A nanobody against an oxidoreductase-like domain

Our target is an oxidoreductase-like domain-containing protein from Neisseriaceae, possibly just one domain of it. The site we are looking at consists mostly of loops, with some helix alongside, and it mixes hydrophobic side chains with acidic ones.

Here is the target sequence: MDTTLKTKAEALLGEPLLNDPVRPESWECCGSDCGDACIQTIYRDEKARYDAQQKKLQSLNLSEGG

And here is the starting nanobody: QVQLQESGGGLVQPGSSLRLSCAASGFTSDDYIEHWVRQAPGKGPEWVSSIRVKTGRINYATSVKGRFSISRDNPSKTLYLQMNSLRPEDSAVYYCARYDRVEDDGNSTFKYYRGQGTQVTVSS

In silico complex, binder last:
């Protein structure tokens, strides 16, 4: 996304743009029972935030400039 | 530029102690997880311990609980692993690792970072 579109998007969202989080490797801390100390929990939460922001961006009229 | 650098490995006898260090630089987040993982020859990676820096939550693998202790000096951004009562099965390359937010092109990105590792050999 170029700088002009980024500035417009952030103004309309009221928040900074996120990048797609990089998926961690498949091996995990303590299996599935680490709670908030497991990297898979952080990845899942950040992926959900990114996906939600992408849906908001799709509803914005950003492509009219290009 | 972000960097993780492990040190403190060596060749020791069973029952000995070692303290591993991991120096972190270039990271800007205040909410992230740092871990120690290890990989023995011919085996897949094995998680050892983690700390969530914002909450102080700590977890250990059952194979090391009671013998290993993870800690972090937040001002120096240094992660430690104190390894006591070392056994031959603890021999591995030990990596510090971090899954954390980084500013990339003005955007925040979560990425997995791992150091180059430090060798621990417990000789029987």
């Amino acid at each position: 996304m170029d700088t002009t579109l980024k500035t417009k998007a952030e103004a309309l969202l009221g928040e900074p743009l996120l990048n797609d989080p990089v998926r961690p490797e498949s091996w995990e801390c303590c299996g599935s029972d680490c709670g908030d100390a497991c990297i898979q929990t952080i990845y899942r939460d950040e992926k959900a935030r990114y996906d939600a922001q992408q849906k908001k961006l799709q509803s914005l009229n950003l492509s009219e400039g290009g | 530029q972000v960097q993780l650098q492990e040190s403190g490995g060596g060749l020791v006898q069973p029952g000995s102690s070692l303290r591993l260090s991991c120096a972190a630089s270039g990271f800007t987040s205040d909410d992230y997880i740092e871990h120690w993982v290890r990989q023995a020859p011919g085996k897949g990676p094995e998680w050892v311990s983690s700390i969530r820096v914002k909450t102080g939550r700590i977890n250990y693998a059952t194979s090391v609980k009671g013998r290993f202790s993870i800690s972090r000096d937040n001002p120096s951004k240094t992660l430690y692993l104190q390894m006591n009562s070392l056994r031959p099965e603890d021999s591995a390359v030990y990596y510090c690792a971090r899954y954390d937010r980084v500013e990339d092109d003005g955007n925040s990105t979560f990425k997995y970072y791992r150091g180059q590792g430090t060798q621990v050999t417990v000789s029987s």

All the structures and effects I describe come from computation, and none from experiment. Residues are numbered sequentially along each chain, without an antibody scheme.

At the start, the binder's framework rests on the target loop from Trp27 to Cys30. CDR1 and CDR2 meet the target between Asp36 and Ile42, while CDR3 runs along target Asn19 and Val22 and reaches the helix bearing Glu46. Each mutant is made from the running best and compared with it.

We begin with R52L, T109F and F110L, and the binder is predicted to underperform the starting design. Binder Arg52 had a salt bridge to target Asp36, Thr109 a hydrogen bond to target Asn19, and Phe110 lay against target Ile42 and Glu46. The mutant cannot be placed reliably. Losing polar partners and an aromatic ring could each matter, but we cannot separate them.

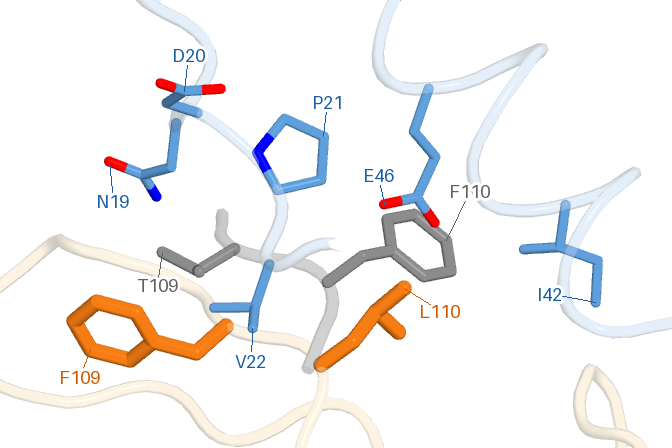
F110L and T109F near target Asn19, Val22, Ile42 and Glu46, with old side chains in gray, new ones in orange and target residues in blue. Here and below, any dashes link polar atoms that lie close in one sampled model; the description keeps to bonds found in a majority of the models.

With F110W and K111D, the binder is expected to hold the target less tightly. No trustworthy pose emerges. Tryptophan may fit poorly where binder Phe110 sat, and aspartate lacks the long chain that binder Lys111 laid against target Val22.

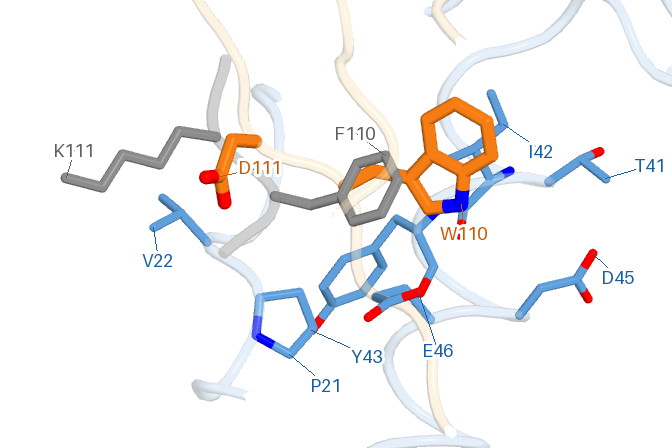
F110W and K111D, laid onto the earlier pose, near target Val22, Ile42 and Glu46.

In this binder, H35Y and R57E boost predicted binding. In CDR1, His35 touched only target Ile39; the longer tyrosine keeps that contact and also packs against target Glu28 and hydrogen bonds to it. In CDR2, Glu57 trades arginine's salt bridge with target Asp36 for a hydrogen bond to its backbone, despite bringing like charges together. The tyrosine looks the likelier benefit, but neither substitution is tested alone here. Both are carried forward.

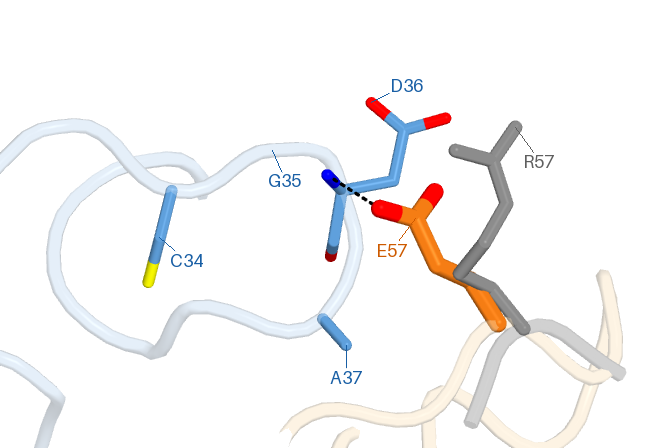
R57E beside target Cys34, Gly35, Asp36 and Ala37.

The mutant with R52N, I58G and K111Y is modelled to associate less readily than the running best. Binder Arg52 spanned target Asp36, Ala37 and Ile42, whereas the shorter asparagine only grazes the first two. Binder Ile58 had little contact to lose, and Tyr111 still meets target Val22. I suspect the lost arginine, though glycine could also loosen CDR2.

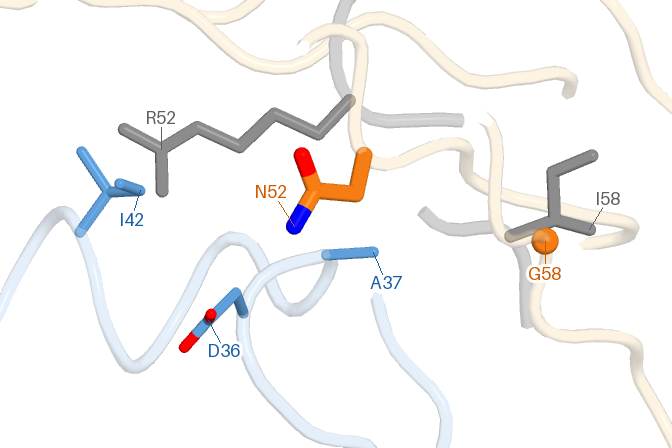
R52N and I58G with target Asp36, Ala37 and Ile42.

The variant carrying I33F and R52E loses a great deal of predicted affinity. Binder Ile33 and Arg52 both leaned on target Ala37 and Ile42, and their replacements have no dependable placement. A ring may crowd that patch, and glutamate may repel target Asp36.

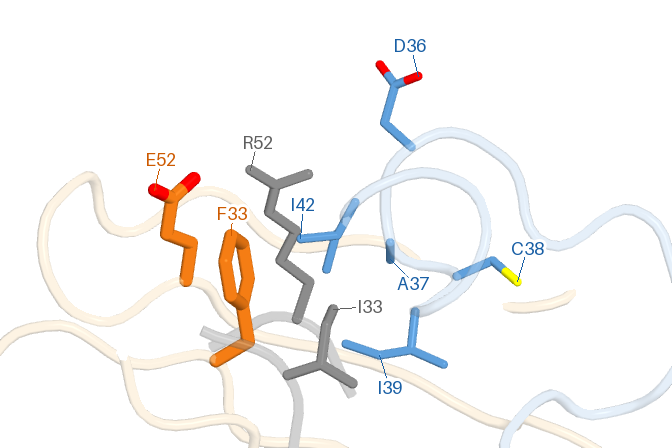
I33F and R52E with target Asp36, Ala37, Ile39 and Ile42.

Next we assess I33L, V53A and T55S, and the binder is predicted to outperform the running best. Binder Leu33 keeps target Ala37 and Ile42 and also reaches Ile39, so moving the branch of the side chain may improve the hydrophobic fit. Binder Ser55 makes a hydrogen bond to target Asp36 that threonine did not, while position 53 has no lasting contact either way. Nearby, binder Arg52 exchanges its hydrogen bond to the backbone of target Asp36 for a salt bridge. All three substitutions stay, and they share the credit.

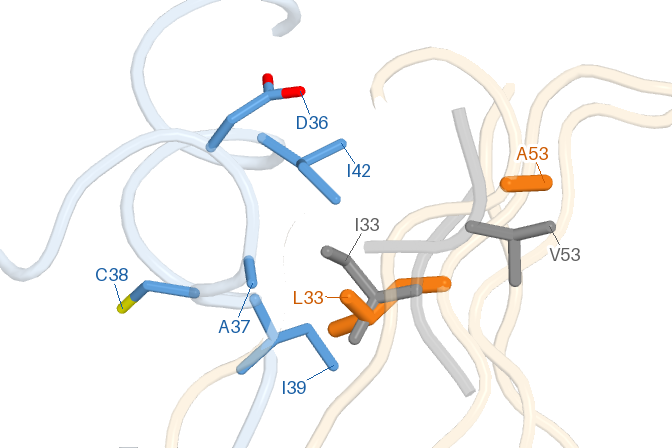
I33L and V53A with target Ala37, Ile39 and Ile42.

With S55Q, D105L and Y112H, the binder appears in the model to bind less tightly. Binder His112 gains a hydrogen bond to target Glu28 but gives up tyrosine's contact with Pro24, and binder Asp105 had hardly touched the target. Meanwhile, target Asp36 loses both its hydrogen bond from binder Ser55 and its salt bridge to Arg52, which may outweigh the gain.

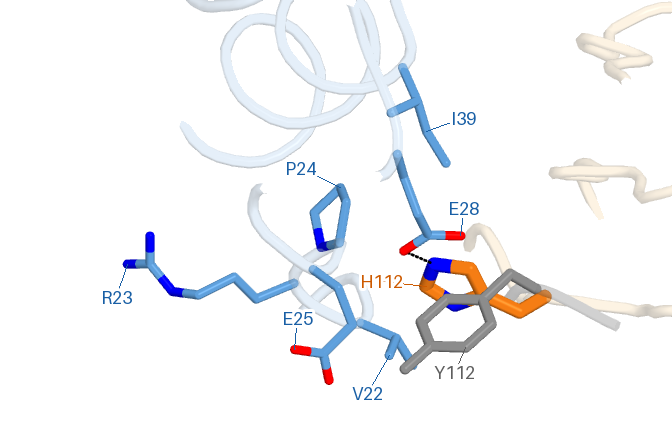
Y112H among target Val22, Pro24, Glu28 and Ile39.

Together, D104N and Y112F sharply reduce computed binding. Binder position 104 keeps its backbone hydrogen bond to target Asn19. Binder Phe112 actually touches more than tyrosine did, adding target Arg23, Glu28 and Ile39, though binder Arg52 stops packing against target Asp36. These contacts do not explain so large a drop.

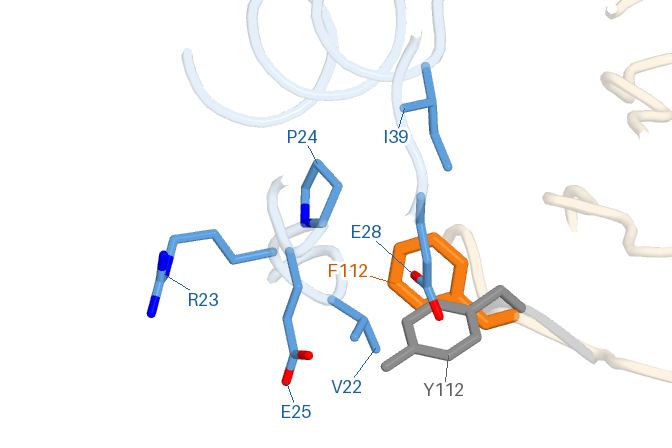
Y112F among target Val22, Arg23, Pro24, Glu28 and Ile39.

The mutant with S108D and F110R is predicted to associate far less readily, and its pose is uncertain. Binder Ser108 and Phe110 paired their backbones with target Leu17, Asn19 and Val22. New charges might disturb that pairing, and arginine is probably a poor substitute for a ring against target Ile42, even with target Glu46 nearby.

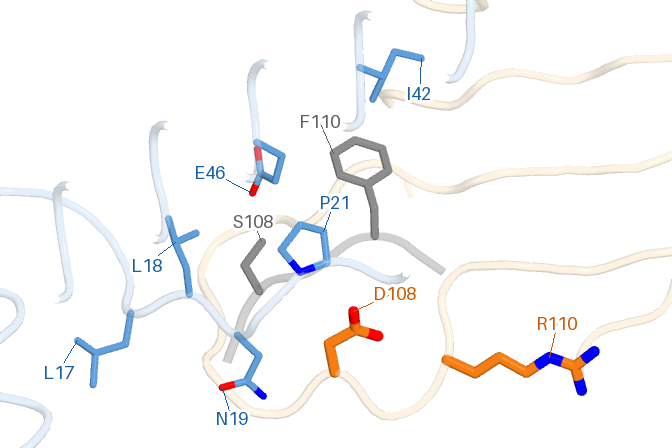
S108D and F110R, laid onto the earlier pose, near target Leu17, Asn19, Ile42 and Glu46.

The S50R variant suffers a large loss of predicted affinity, and this time one substitution is responsible. The small Ser50 of CDR2 sat directly against target Ala37. With arginine there is no convincing complex, most likely because the long, charged side chain has no room.

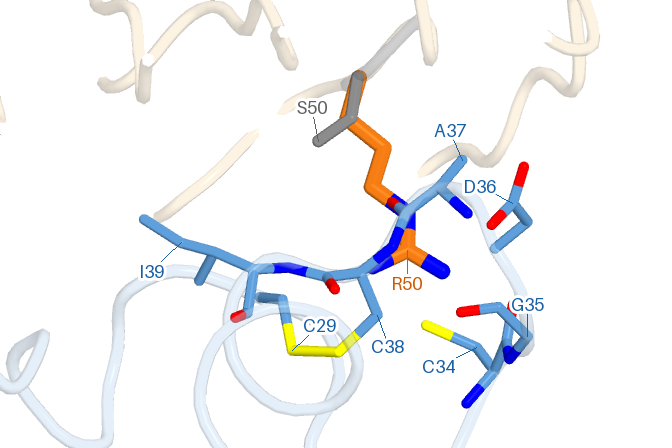
S50R, laid onto the earlier pose, near target Cys29, Cys34, Ala37 and Cys38.

When we assess L33F, R52M and Y99H, the binder falls far below the running best in the prediction. Binder Tyr99 had hydrogen bonded to the backbone of target Val22 and lain against Ile39, Ile42 and Tyr43. Without a reliable pose I can only infer that histidine falls short, that phenylalanine is too bulky, or that methionine misses arginine's attraction to target Asp36.

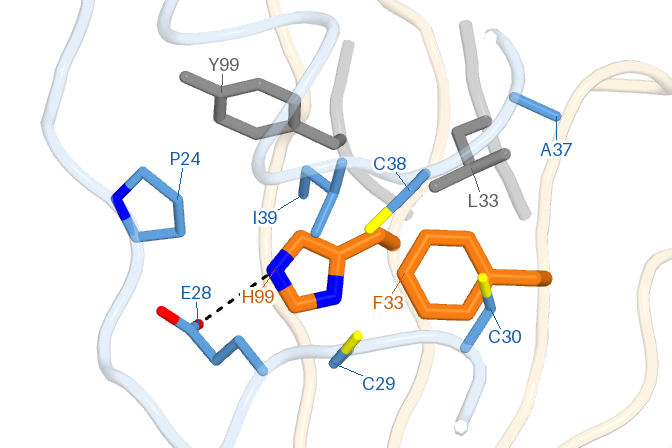
Y99H and L33F with target Pro24, Glu28, Ala37 and Ile39.

With L33I and Y99W, the binder is expected to bind much less tightly, and again it cannot be placed with confidence. Isoleucine at binder position 33 was compatible with earlier complexes, so suspicion falls on tryptophan, which is larger than Tyr99 and lacks its hydroxyl for the backbone of target Val22.

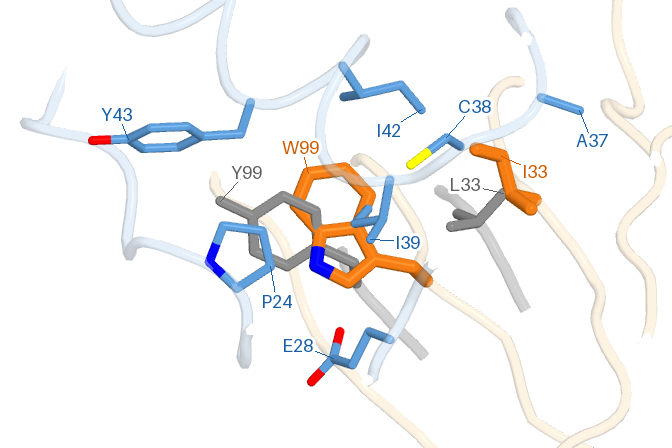
Y99W and L33I with target Pro24, Ile39, Ile42 and Tyr43.

On its own, R52D reduces predicted binding. Arginine covered target Asp36, Ala37 and Ile42 and supplied a salt bridge; aspartate merely brushes Ile42. Binder Ser55 and Glu57 also lose their hydrogen bonds to target Asp36. Arginine's reach and charge seem to help seat the rest of CDR2, which fits the other mutants that replace it.

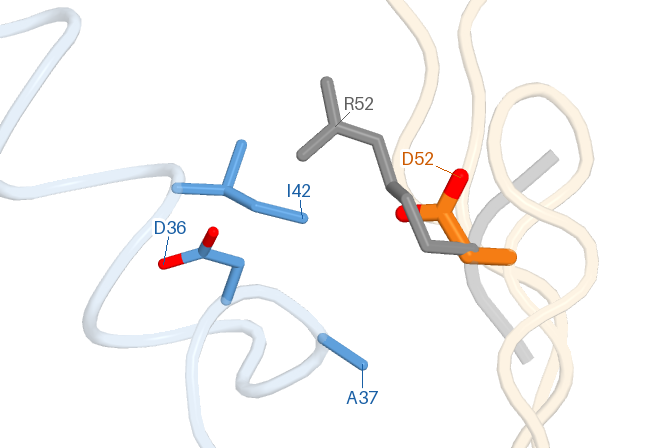
R52D with target Asp36, Ala37 and Ile42.

The Y112K variant gains predicted affinity. Binder Tyr112 rested on target Val22 and Pro24. Lysine keeps Val22, picks up target Ile39 and forms a salt bridge with target Glu28. A flexible hydrocarbon chain with a positive tip appears well suited to hydrophobic residues beside an acid. This mutant becomes the running best.

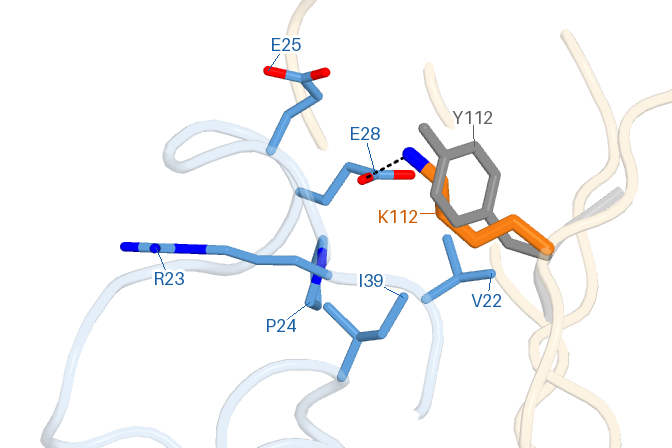
Y112K among target Val22, Pro24, Glu28 and Ile39.

We then assess E57R and K112E, and the modelled binder underperforms by a wide margin, with no settled pose. Glutamate at binder position 112 would face target Glu28, turning attraction into repulsion. Binder Glu57's hydrogen bond to the backbone of target Asp36 may be missed too, although the starting design accommodated arginine there.

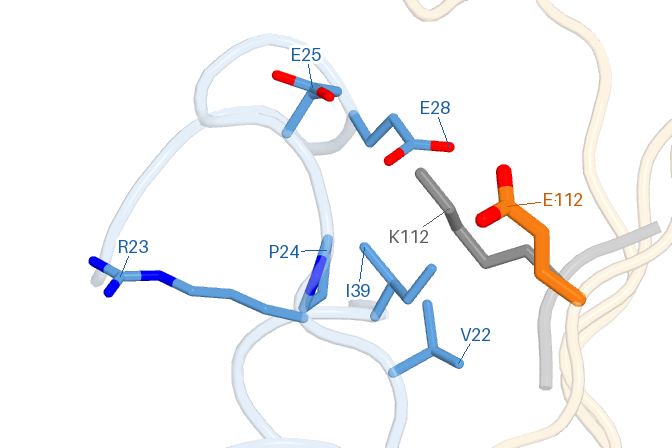
K112E, laid onto the earlier pose, near target Val22, Glu28 and Ile39.

With K54D, E57R and K112E, the binder is predicted to bind far less tightly. Binder Lys54 had no stable contact with the target, and the pose is again unresolved. The two charge reversals shared with the previous mutant are probably explanation enough.

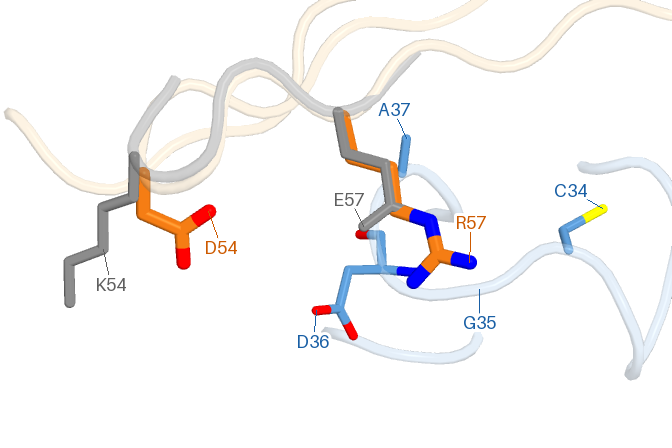
E57R and K54D, laid onto the earlier pose, near target Gly35, Asp36 and Ala37.

In this binder, D104Y and K112F greatly reduce computed binding. Binder Tyr104 retains the backbone hydrogen bond to target Asn19. Binder Phe112 touches target Val22 and Glu28 but loses Ile39 and the salt bridge. Both mutants with phenylalanine here fare badly, suggesting that a nonpolar ring suits Glu28 poorly, but both also replace binder Asp104.

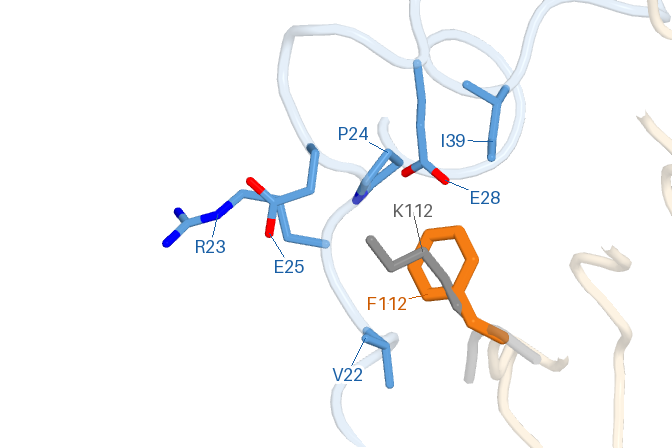
K112F among target Val22, Glu28 and Ile39.

The mutant with Y35H and K112R is modelled to associate far less readily than the running best. Binder Arg112 preserves the salt bridge to target Glu28, though it lets go of Val22. Binder His35 loses tyrosine's hold on target Glu28 and Ile39, and binder Tyr99 loses target Val22 and Tyr43. Either substitution could contribute, but the salt bridge alone seems insufficient.

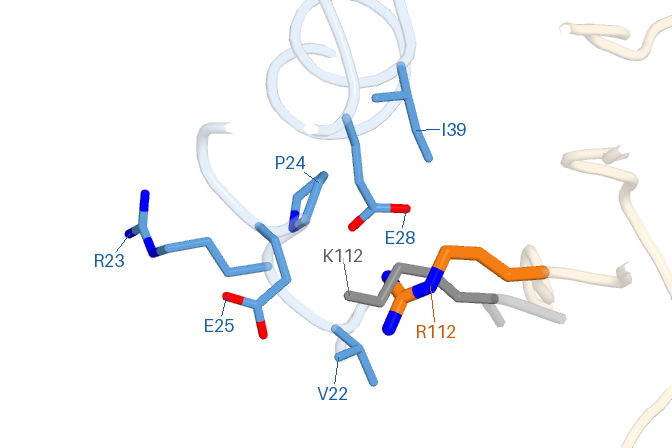
K112R among target Val22, Glu28 and Ile39.

So the best design overall carries I33L, H35Y, V53A, T55S, R57E and Y112K. It is predicted to bind far better than the start, and its interface is modelled with confidence.

Here is its sequence: QVQLQESGGGLVQPGSSLRLSCAASGFTSDDYLEYWVRQAPGKGPEWVSSIRAKSGEINYATSVKGRFSISRDNPSKTLYLQMNSLRPEDSAVYYCARYDRVEDDGNSTFKKYRGQGTQVTVSS

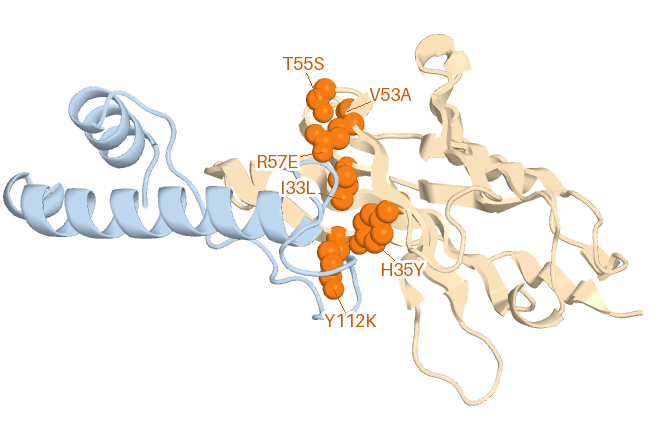
The whole final complex, with the target in pale blue, the binder in pale orange and the side chains that differ from the start as orange spheres.

What does this target want from a binder? Around target Glu28, the predictions favor a hydrogen bond from binder Tyr35 and a salt bridge from Lys112, with both also touching target Ile39. That lysine is the only gain traced to a single substitution. Across target Ala37, Ile39 and Ile42, they favor an aliphatic binder Leu33, a small Ser50, a long Arg52, and the rings of Tyr99 and Phe110. In the final model Arg52 shows packing without its salt bridge, so its length may count as much as its charge. Binder Glu57 and Asn59 hydrogen bond to the target backbone nearby. Framework Val37, Pro45 and Trp47 cover the target's Trp27 loop, though no mutant tests them, and binder residues 107 to 110 follow the target from Leu17 to Val22, largely through backbone hydrogen bonds.

The predictions disfavor arginine at binder position 50 and aspartate at 52. With less certainty, because the substitutions came in groups, they also argue against other replacements of Arg52, phenylalanine at 33, glutamate or phenylalanine at 112, and giving up Tyr35, Tyr99 or Phe110.